# Mutating a helical minibinder against a thioredoxin family protein

The binder studied here covers a patch of loops and helix on a thioredoxin family protein from Cytophagaceae. This surface combines a tryptophan, prolines and other nonpolar side chains with charged residues and stretches of loop backbone.

Target sequence: MKKLLSILFLALLTLPAFAEGDGVNFFEGSFRQALAKAKKEKKMVMLDAYTSWCGPCKVLKNKVFPNKELGAYINEHFVSIGVDMEAGEGPALANMYPVEGYPTILFLDASGKIKKKVLGLPQGGAKELLGVAKNIK

Starting binder, 80 residues: SRLEVYLQFEQFLLLSPQMDYEEFRRLMLEQIRPFRRRYPNDRRIQQALREFERILERNKENGQPLRDAFRRLMRKYLLQ

Co-folded model of the target and the binder:
């Protein structure tokens, strides 16, 4: 009886919390791998261009991307990747995609062509960004 | 550039009515140090950053007077 209660308790703790998305899921890999995954899955790419020192970038990460409605839509239609534009492959990407400031959210097709560019933190938060994403042709 | 600094701080001012003041103040102060190091020889940027820090140290309230003070300094040092 004690072992049965422990199994039930673990199952209850895992199902609802892990079944719902916690917002936008970010691909762990290179930008080229994100493009390849998007092509294979017939998706676009959402590039979050940030830096480690950018205060508004931290707000985007902590207050906007965790939104569940935004995450549900973005994860279905986009491969999302965050890139520190001053580290790793970031400087090379900054040459390919010059930005005027951070954050910059780039919506790309699977070939890496810019379809939409959002400079700065969306003032309407997740709902504004969701509207932008839904209107991309 | 001075435009880069302007854009980074303007974003916070637009969000400040929606943020807890202590969170806003902390994030603003954290952004100042990297810009000091990034533009060590730009006297206008350096002066703007000093004035931003002074406002944040003196002011303990979120409100329009704080935002107006920031925007005045930003126009004075970053847009001219």
């Amino acid at each position: 009886m004690k072992k049965l209660l422990s199994i039930l308790f673990l199952a209850l703790l895992t199902l609802p919390a892990f079944a719902e998305g916690d917002g936008v899921n970010f691909f762990e890999g290179s930008f080229r791998q994100a493009l390849a995954k998007a092509k294979k899955e017939k998706k676009m790419v959402m590039l979050d261009a940030y830096t480690s020192w950018c205060g508004p970038c931290k707000v985007l990460k902590n207050k906007v991307f965790p939104n569940k409605e935004l995450g549900a839509y973005i994860n279905e239609h986009f491969v999302s990747i965050g890139v520190d534009m001053e580290a790793g492959e970031g400087p090379a990407l900054a040459n390919m995609y010059p930005v005027e400031g951070y954050p910059t959210i780039l919506f790309l097709d699977a070939s890496g062509k810019i379809k939409k560019k959002v400079l700065g933190l969306p003032q309407g938060g997740a709902k504004e960004l969701l509207g932008v994403a839904k209107n991309i042709k | 550039s001075r435009l880069e600094v302007y854009l980074q701080f303007e974003q916070f001012l637009l969000l400040s009515p929606q943020m807890d003041y202590e969170e806003f103040r902390r994030l603003m102060l954290e952004q100042i140090r990297p810009f000091r190091r990034r533009y060590p020889n730009d006297r206008r940027i350096q002066q703007a950053l000093r004035e931003f820090e002074r406002i944040l140290e003196r002011n303990k309230e979120n409100g329009q007077p704080l935002r107006d003070a920031f925007r005045r300094l930003m126009r004075k040092y970053l847009l001219q």

Each trial makes one mutation in the template, meaning the best design so far. All structures and changes in binding come from computational prediction, not from laboratory measurement.

## p.Phe12Leu

The starting binder cannot be placed reliably on the target, so the contacts of its Phe12, in helix 1, are unknown. What does a smaller leucine do here?

The variant ranks better and becomes the template. Leu12 rests against target Pro56, where it probably fits more easily than an aromatic ring.

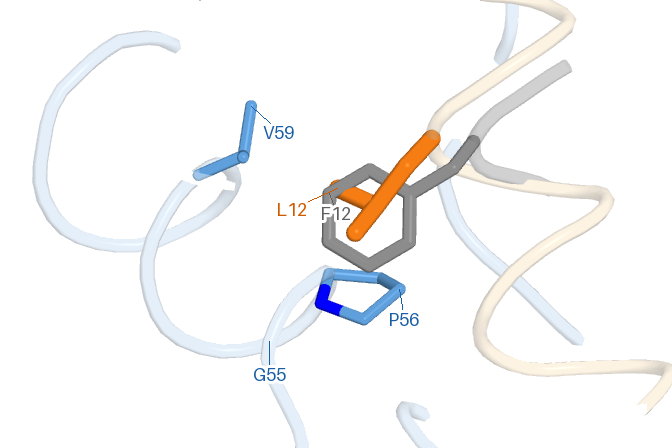
The p.Phe12Leu site with target Gly55, Pro56 and Val59, showing the old side chain in gray, the new one in orange and target residues in blue. In every panel, a dashed line is a polar contact in that particular model; the text goes by what most predictions agree on, which may be fewer bonds.

## p.Glu23Gln

Binder Glu23, in helix 2, forms a salt bridge with target Lys63. How does glutamine, similar in shape but neutral, compare?

Predicted affinity is lower, so Glu23 stays. Gln23 only grazes Lys63, suggesting that charge holds this pair together.

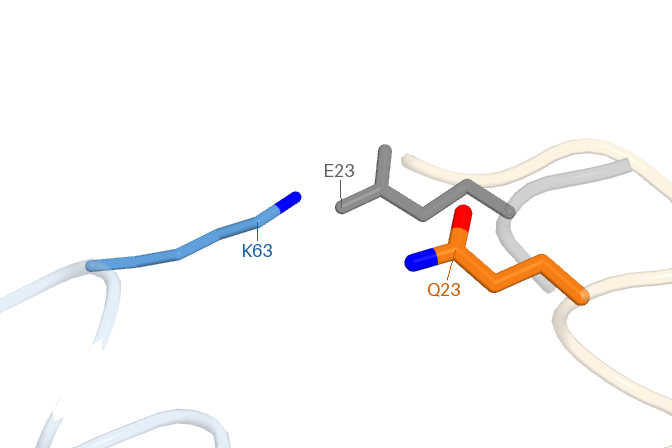
The p.Glu23Gln site beside target Lys63.

## p.Gln11Arg

In helix 1, binder Gln11 lies against target Pro56 and hydrogen-bonds to the backbone of Tyr102 and Leu121. What happens with arginine?

The design ranks far worse and is set aside. It has no reliable placement to inspect, but a long, charged side chain may not fit against this backbone.

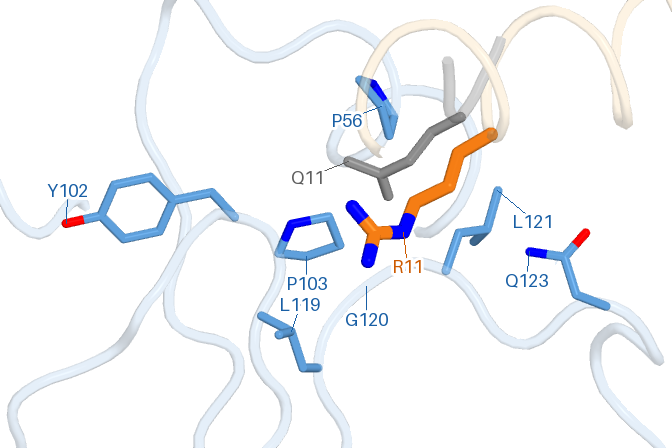
The p.Gln11Arg site with target Pro56, Tyr102 and Leu121.

## p.Leu15Tyr

Binder Leu15, also in helix 1, contacts target Val59 and Leu121. How does a larger, aromatic tyrosine fare?

Predicted affinity is far higher, and Tyr15 joins the template. It keeps those neighbors and reaches target Lys63 and Gln123, while its backbone hydrogen-bonds to Gln123. Binder Gln18 also gains a hydrogen bond to the Gln123 backbone. The ring appears to span the space between the target's helix and loop.

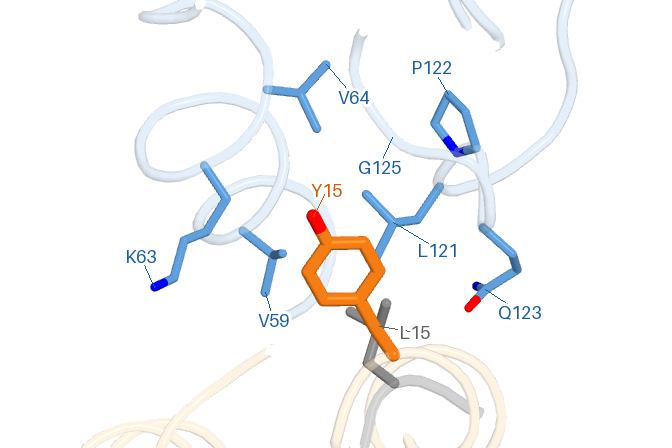
The p.Leu15Tyr site with target Val59, Lys63, Leu121 and Gln123.

## p.Gln11Leu

Binder Gln11 meets both nonpolar Pro56 and the polar backbone of Tyr102 and Leu121 on the target. What if it becomes leucine?

This is computed to be strongly unfavorable, and Gln11 remains. Leu11 touches target Pro56 and Gly120 but cannot make the hydrogen bonds, and binder Tyr15 loses its hold on target Gln123. Nonpolar contact alone seems a poor substitute.

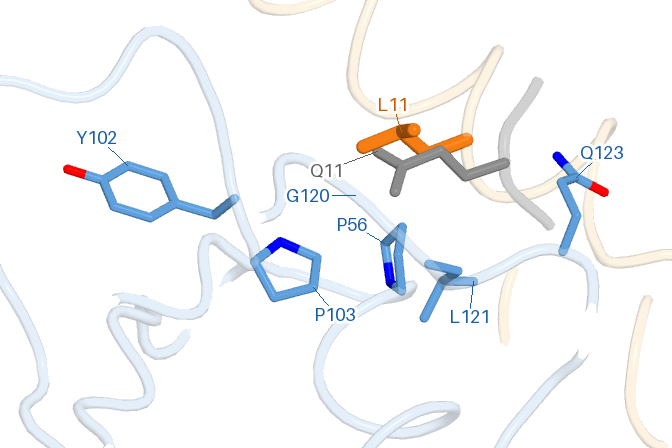
The p.Gln11Leu site with target Pro56, Tyr102, Gly120 and Leu121.

## p.Tyr15Gln

Binder Tyr15 lies across target Val59, Lys63, Leu121 and Gln123. What follows from exchanging its ring for a flexible amide?

The variant is far inferior by the score, so tyrosine stays. Gln15 touches Leu121 and hydrogen-bonds to Gln123, but contact with Val59 and Lys63 disappears, as does binder Gln18's bond to Gln123. As the comparison with leucine suggests, the ring's breadth probably matters.

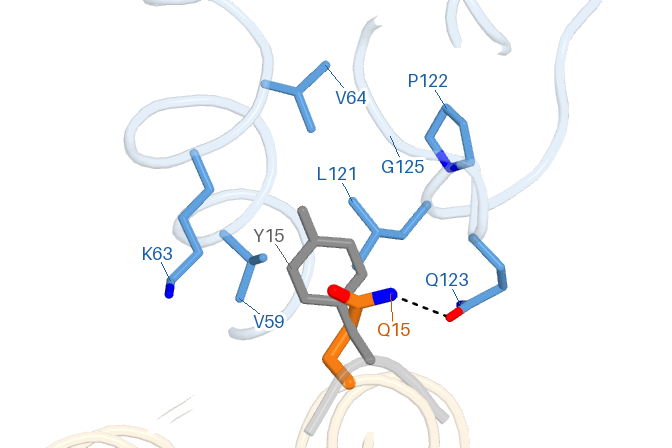
The p.Tyr15Gln site with target Val59, Lys63, Leu121 and Gln123.

## p.Leu27Asp

Binder Leu27, in helix 2, brushes target Gly55, Lys58 and Val59. Does a short, acidic aspartate alter the ranking?

It is predicted to be tolerated, ranking about the same, and the template keeps leucine. Asp27 only skims Val59. The salt bridge from binder Glu30 to Lys58 and the packing of binder Tyr15 against target Gln123 both vanish, so neither appears essential.

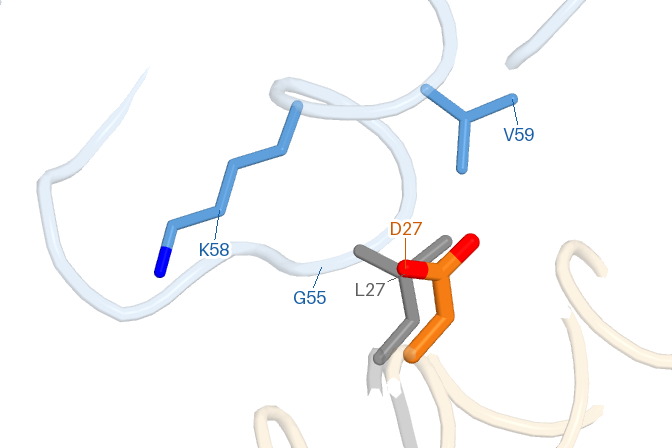
The p.Leu27Asp site with target Gly55, Lys58 and Val59.

## p.Gln11Glu

The amide of binder Gln11 bonds to the target backbone at Tyr102 and Leu121. How does glutamate, of nearly identical shape, perform?

It ranks worse and is not kept. Glu11 touches target Pro56 and Gly120 and retains the Leu121 bond, and binder Gln8 gains contact with target Cys54. The Tyr102 bond is lost, probably because a carboxylate accepts hydrogen bonds but cannot donate them.

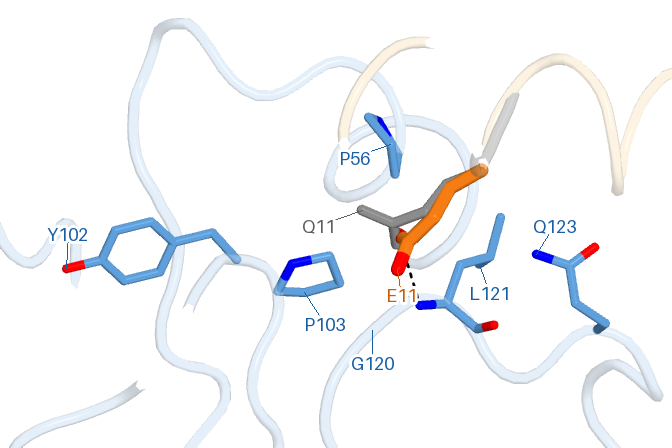
The p.Gln11Glu site with target Pro56, Tyr102, Gly120 and Leu121.

## p.Leu14Thr

Binder Leu14, in helix 1, leans on target Gln123. What does a smaller, more polar threonine change?

Predicted affinity is about the same, and Leu14 stays. Thr14 also meets Gln123, so this contact apparently does not require leucine.

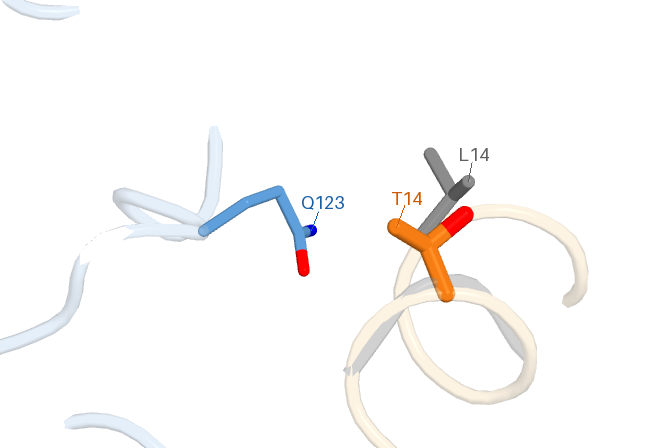
The p.Leu14Thr site beside target Gln123.

## p.Glu4Arg

Early in helix 1, binder Glu4 sits against target Trp53. What is the effect of reversing its charge?

The designs are roughly level by the score, leaving the template unchanged. Arg4 makes only glancing contact with Trp53, which suggests that this position contributes little.

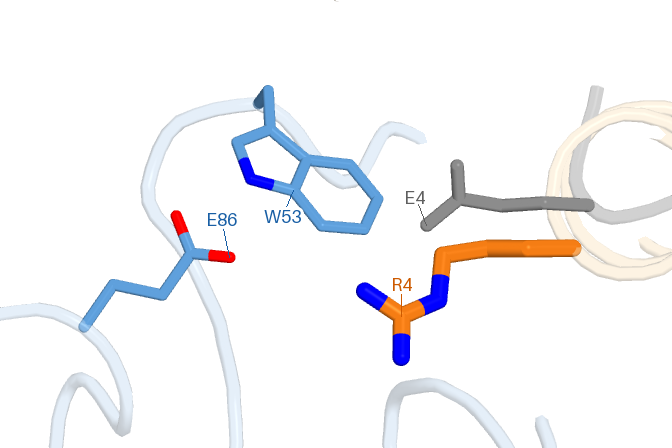
The p.Glu4Arg site with target Trp53 and Glu86.

## p.Glu30Trp

Binder Glu30, in helix 2, pairs with the opposite charge of target Lys58. How does a bulky tryptophan compare?

It is computed to be unfavorable and is dropped. Trp30 spreads over target Ser52, Trp53, Cys54, Gly55 and Lys58, while the salt bridge and binder Tyr15's packing against target Gln123 are lost. The same losses are tolerated with p.Leu27Asp, so the contacts do not readily explain this result.

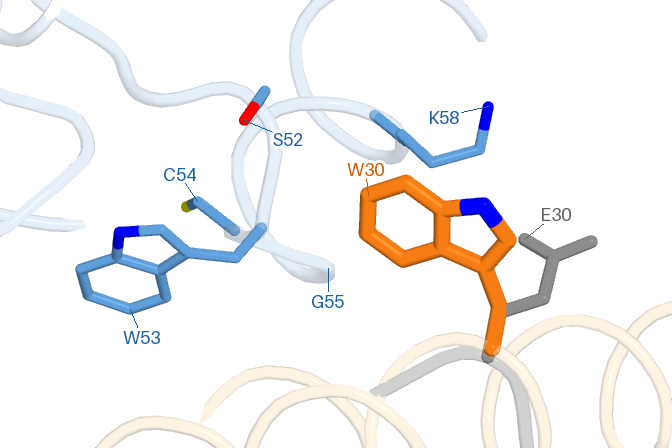
The p.Glu30Trp site with target Ser52, Trp53, Cys54, Gly55 and Lys58.

## p.Gln11Lys

Lysine is slimmer than arginine and can donate hydrogen bonds. What happens when it replaces binder Gln11 against target Pro56, Tyr102 and Leu121?

The mutation is predicted to be severely damaging, and the template keeps glutamine. No dependable binding arrangement emerges. As with arginine, length and positive charge may both be at fault.

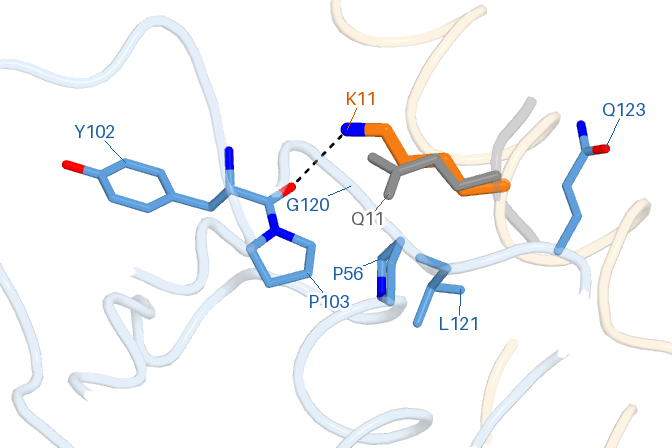
The p.Gln11Lys site with target Pro56, Tyr102 and Leu121.

## p.Pro34Glu

Binder Pro34 touches target Trp53 from helix 2. What does glutamate do in its place?

The variant is superior by the score and becomes the template. Glu34 also lies against Trp53, so no new partner explains the gain. Removing proline, which lacks the backbone hydrogen used in helical bonding, may steady the helix.

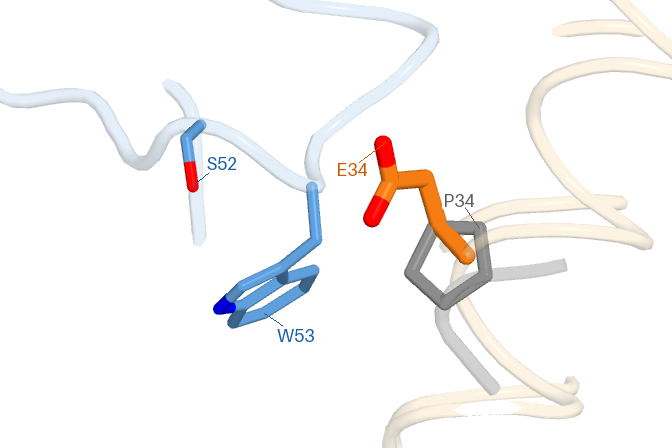
The p.Pro34Glu site with target Ser52 and Trp53.

## p.Gln8Met

Binder Gln8, in helix 1, contacts target Trp53 and Pro56 and hydrogen-bonds to the Tyr102 backbone. How does nonpolar methionine fare?

Predicted affinity is lower, so Gln8 stays. Met8 keeps Trp53 and Pro56 and adds Cys54, but the hydrogen bond goes, along with binder Tyr15's packing against target Gln123. The bond is probably worth more than the added contact.

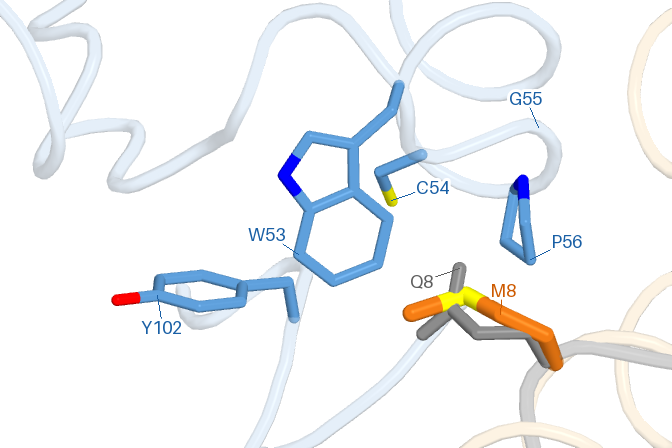
The p.Gln8Met site with target Trp53, Cys54, Pro56 and Tyr102.

## p.Gln11Arg with Tyr15 and Glu34

Binder Gln11 still touches target Pro56 and bonds to the backbone of Tyr102 and Leu121. Does arginine behave differently now that the template carries Tyr15 and Glu34?

Again it ranks far worse and is discarded. The binder cannot be positioned with any certainty, suggesting a local mismatch that gains elsewhere do not offset.

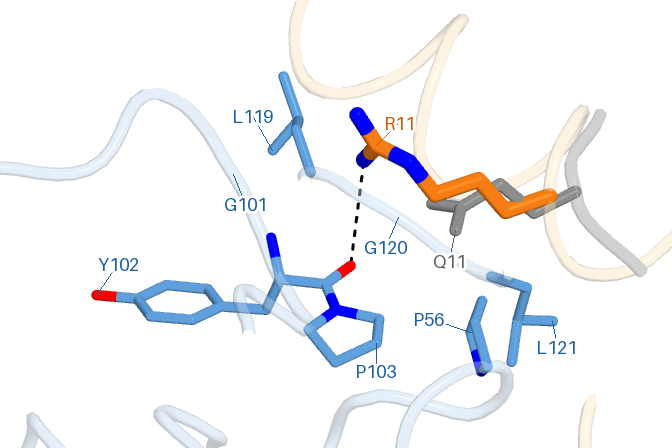
The p.Gln11Arg site with target Pro56, Gly101, Tyr102 and Leu121.

## p.Gln31His

From helix 2, binder Gln31 hydrogen-bonds to the target backbone at Trp53 and Gly55. What about histidine, which can also donate and accept?

It is computed to be highly unfavorable, and Gln31 remains. His31 contacts target Cys54 and Gly55 and keeps the Gly55 bond but not the one to Trp53, while binder Tyr15 stops packing against target Gln123. The rigid ring likely cannot reproduce the amide's geometry.

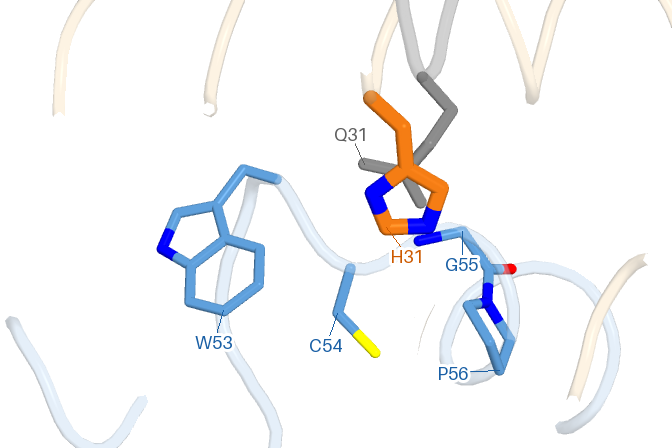
The p.Gln31His site with target Trp53, Cys54 and Gly55.

## p.Leu14Asn

Binder Leu14 still rests on target Gln123. What comes of a short, polar asparagine here?

It is predicted to be tolerated, with essentially no change in rank, and is not adopted. Asn14 scarcely reaches Gln123, implying that this contact matters little.

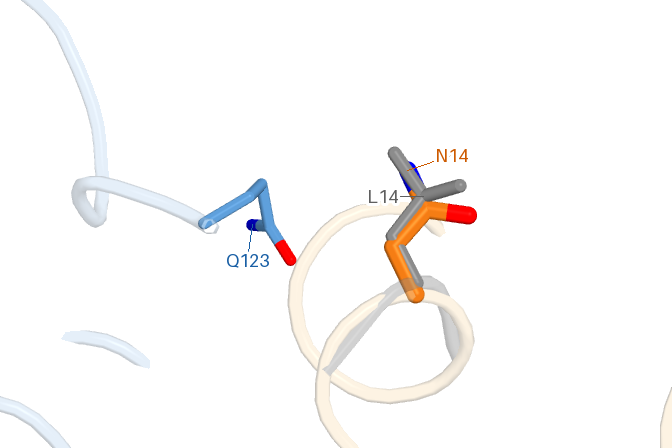
The p.Leu14Asn site beside target Gln123.

## What this target wants from a binder

The best design carries p.Phe12Leu, p.Leu15Tyr and p.Pro34Glu. It ranks far better than the start, and its interface is predicted with confidence.

Final sequence: SRLEVYLQFEQLLLYSPQMDYEEFRRLMLEQIREFRRRYPNDRRIQQALREFERILERNKENGQPLRDAFRRLMRKYLLQ

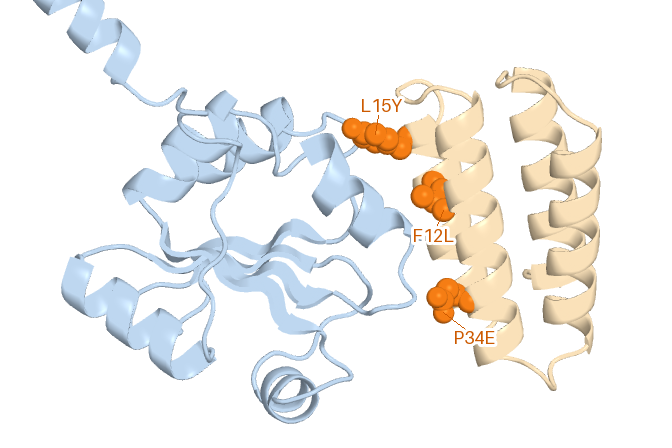
The final complex, with the target in pale blue, the binder in pale orange and side chains that differ from the start as orange spheres.

The predictions favor glutamine at binder positions 8, 11 and 31, where amides bond to the target's backbone. They also favor leucine at 12 against target Pro56, and a broad tyrosine at 15 reaching from target Val59 to Gln123. In helix 2, they prefer glutamate at 23, facing target Lys63, and glutamate over proline at 34.

In the final model, binder Phe35 and Arg38 also contact target Trp53, Arg38 forms a salt bridge with target Glu86, and binder Gln18 bonds to the Gln123 backbone, though no trial mutates these positions. Binder positions 4, 14 and 27 tolerate the substitutions tried.

By these predictions, the things to avoid are charge at 11, especially positive charge, a smaller side chain at 15, tryptophan at 30, and any trade of a hydrogen bond to the target's backbone for extra packing.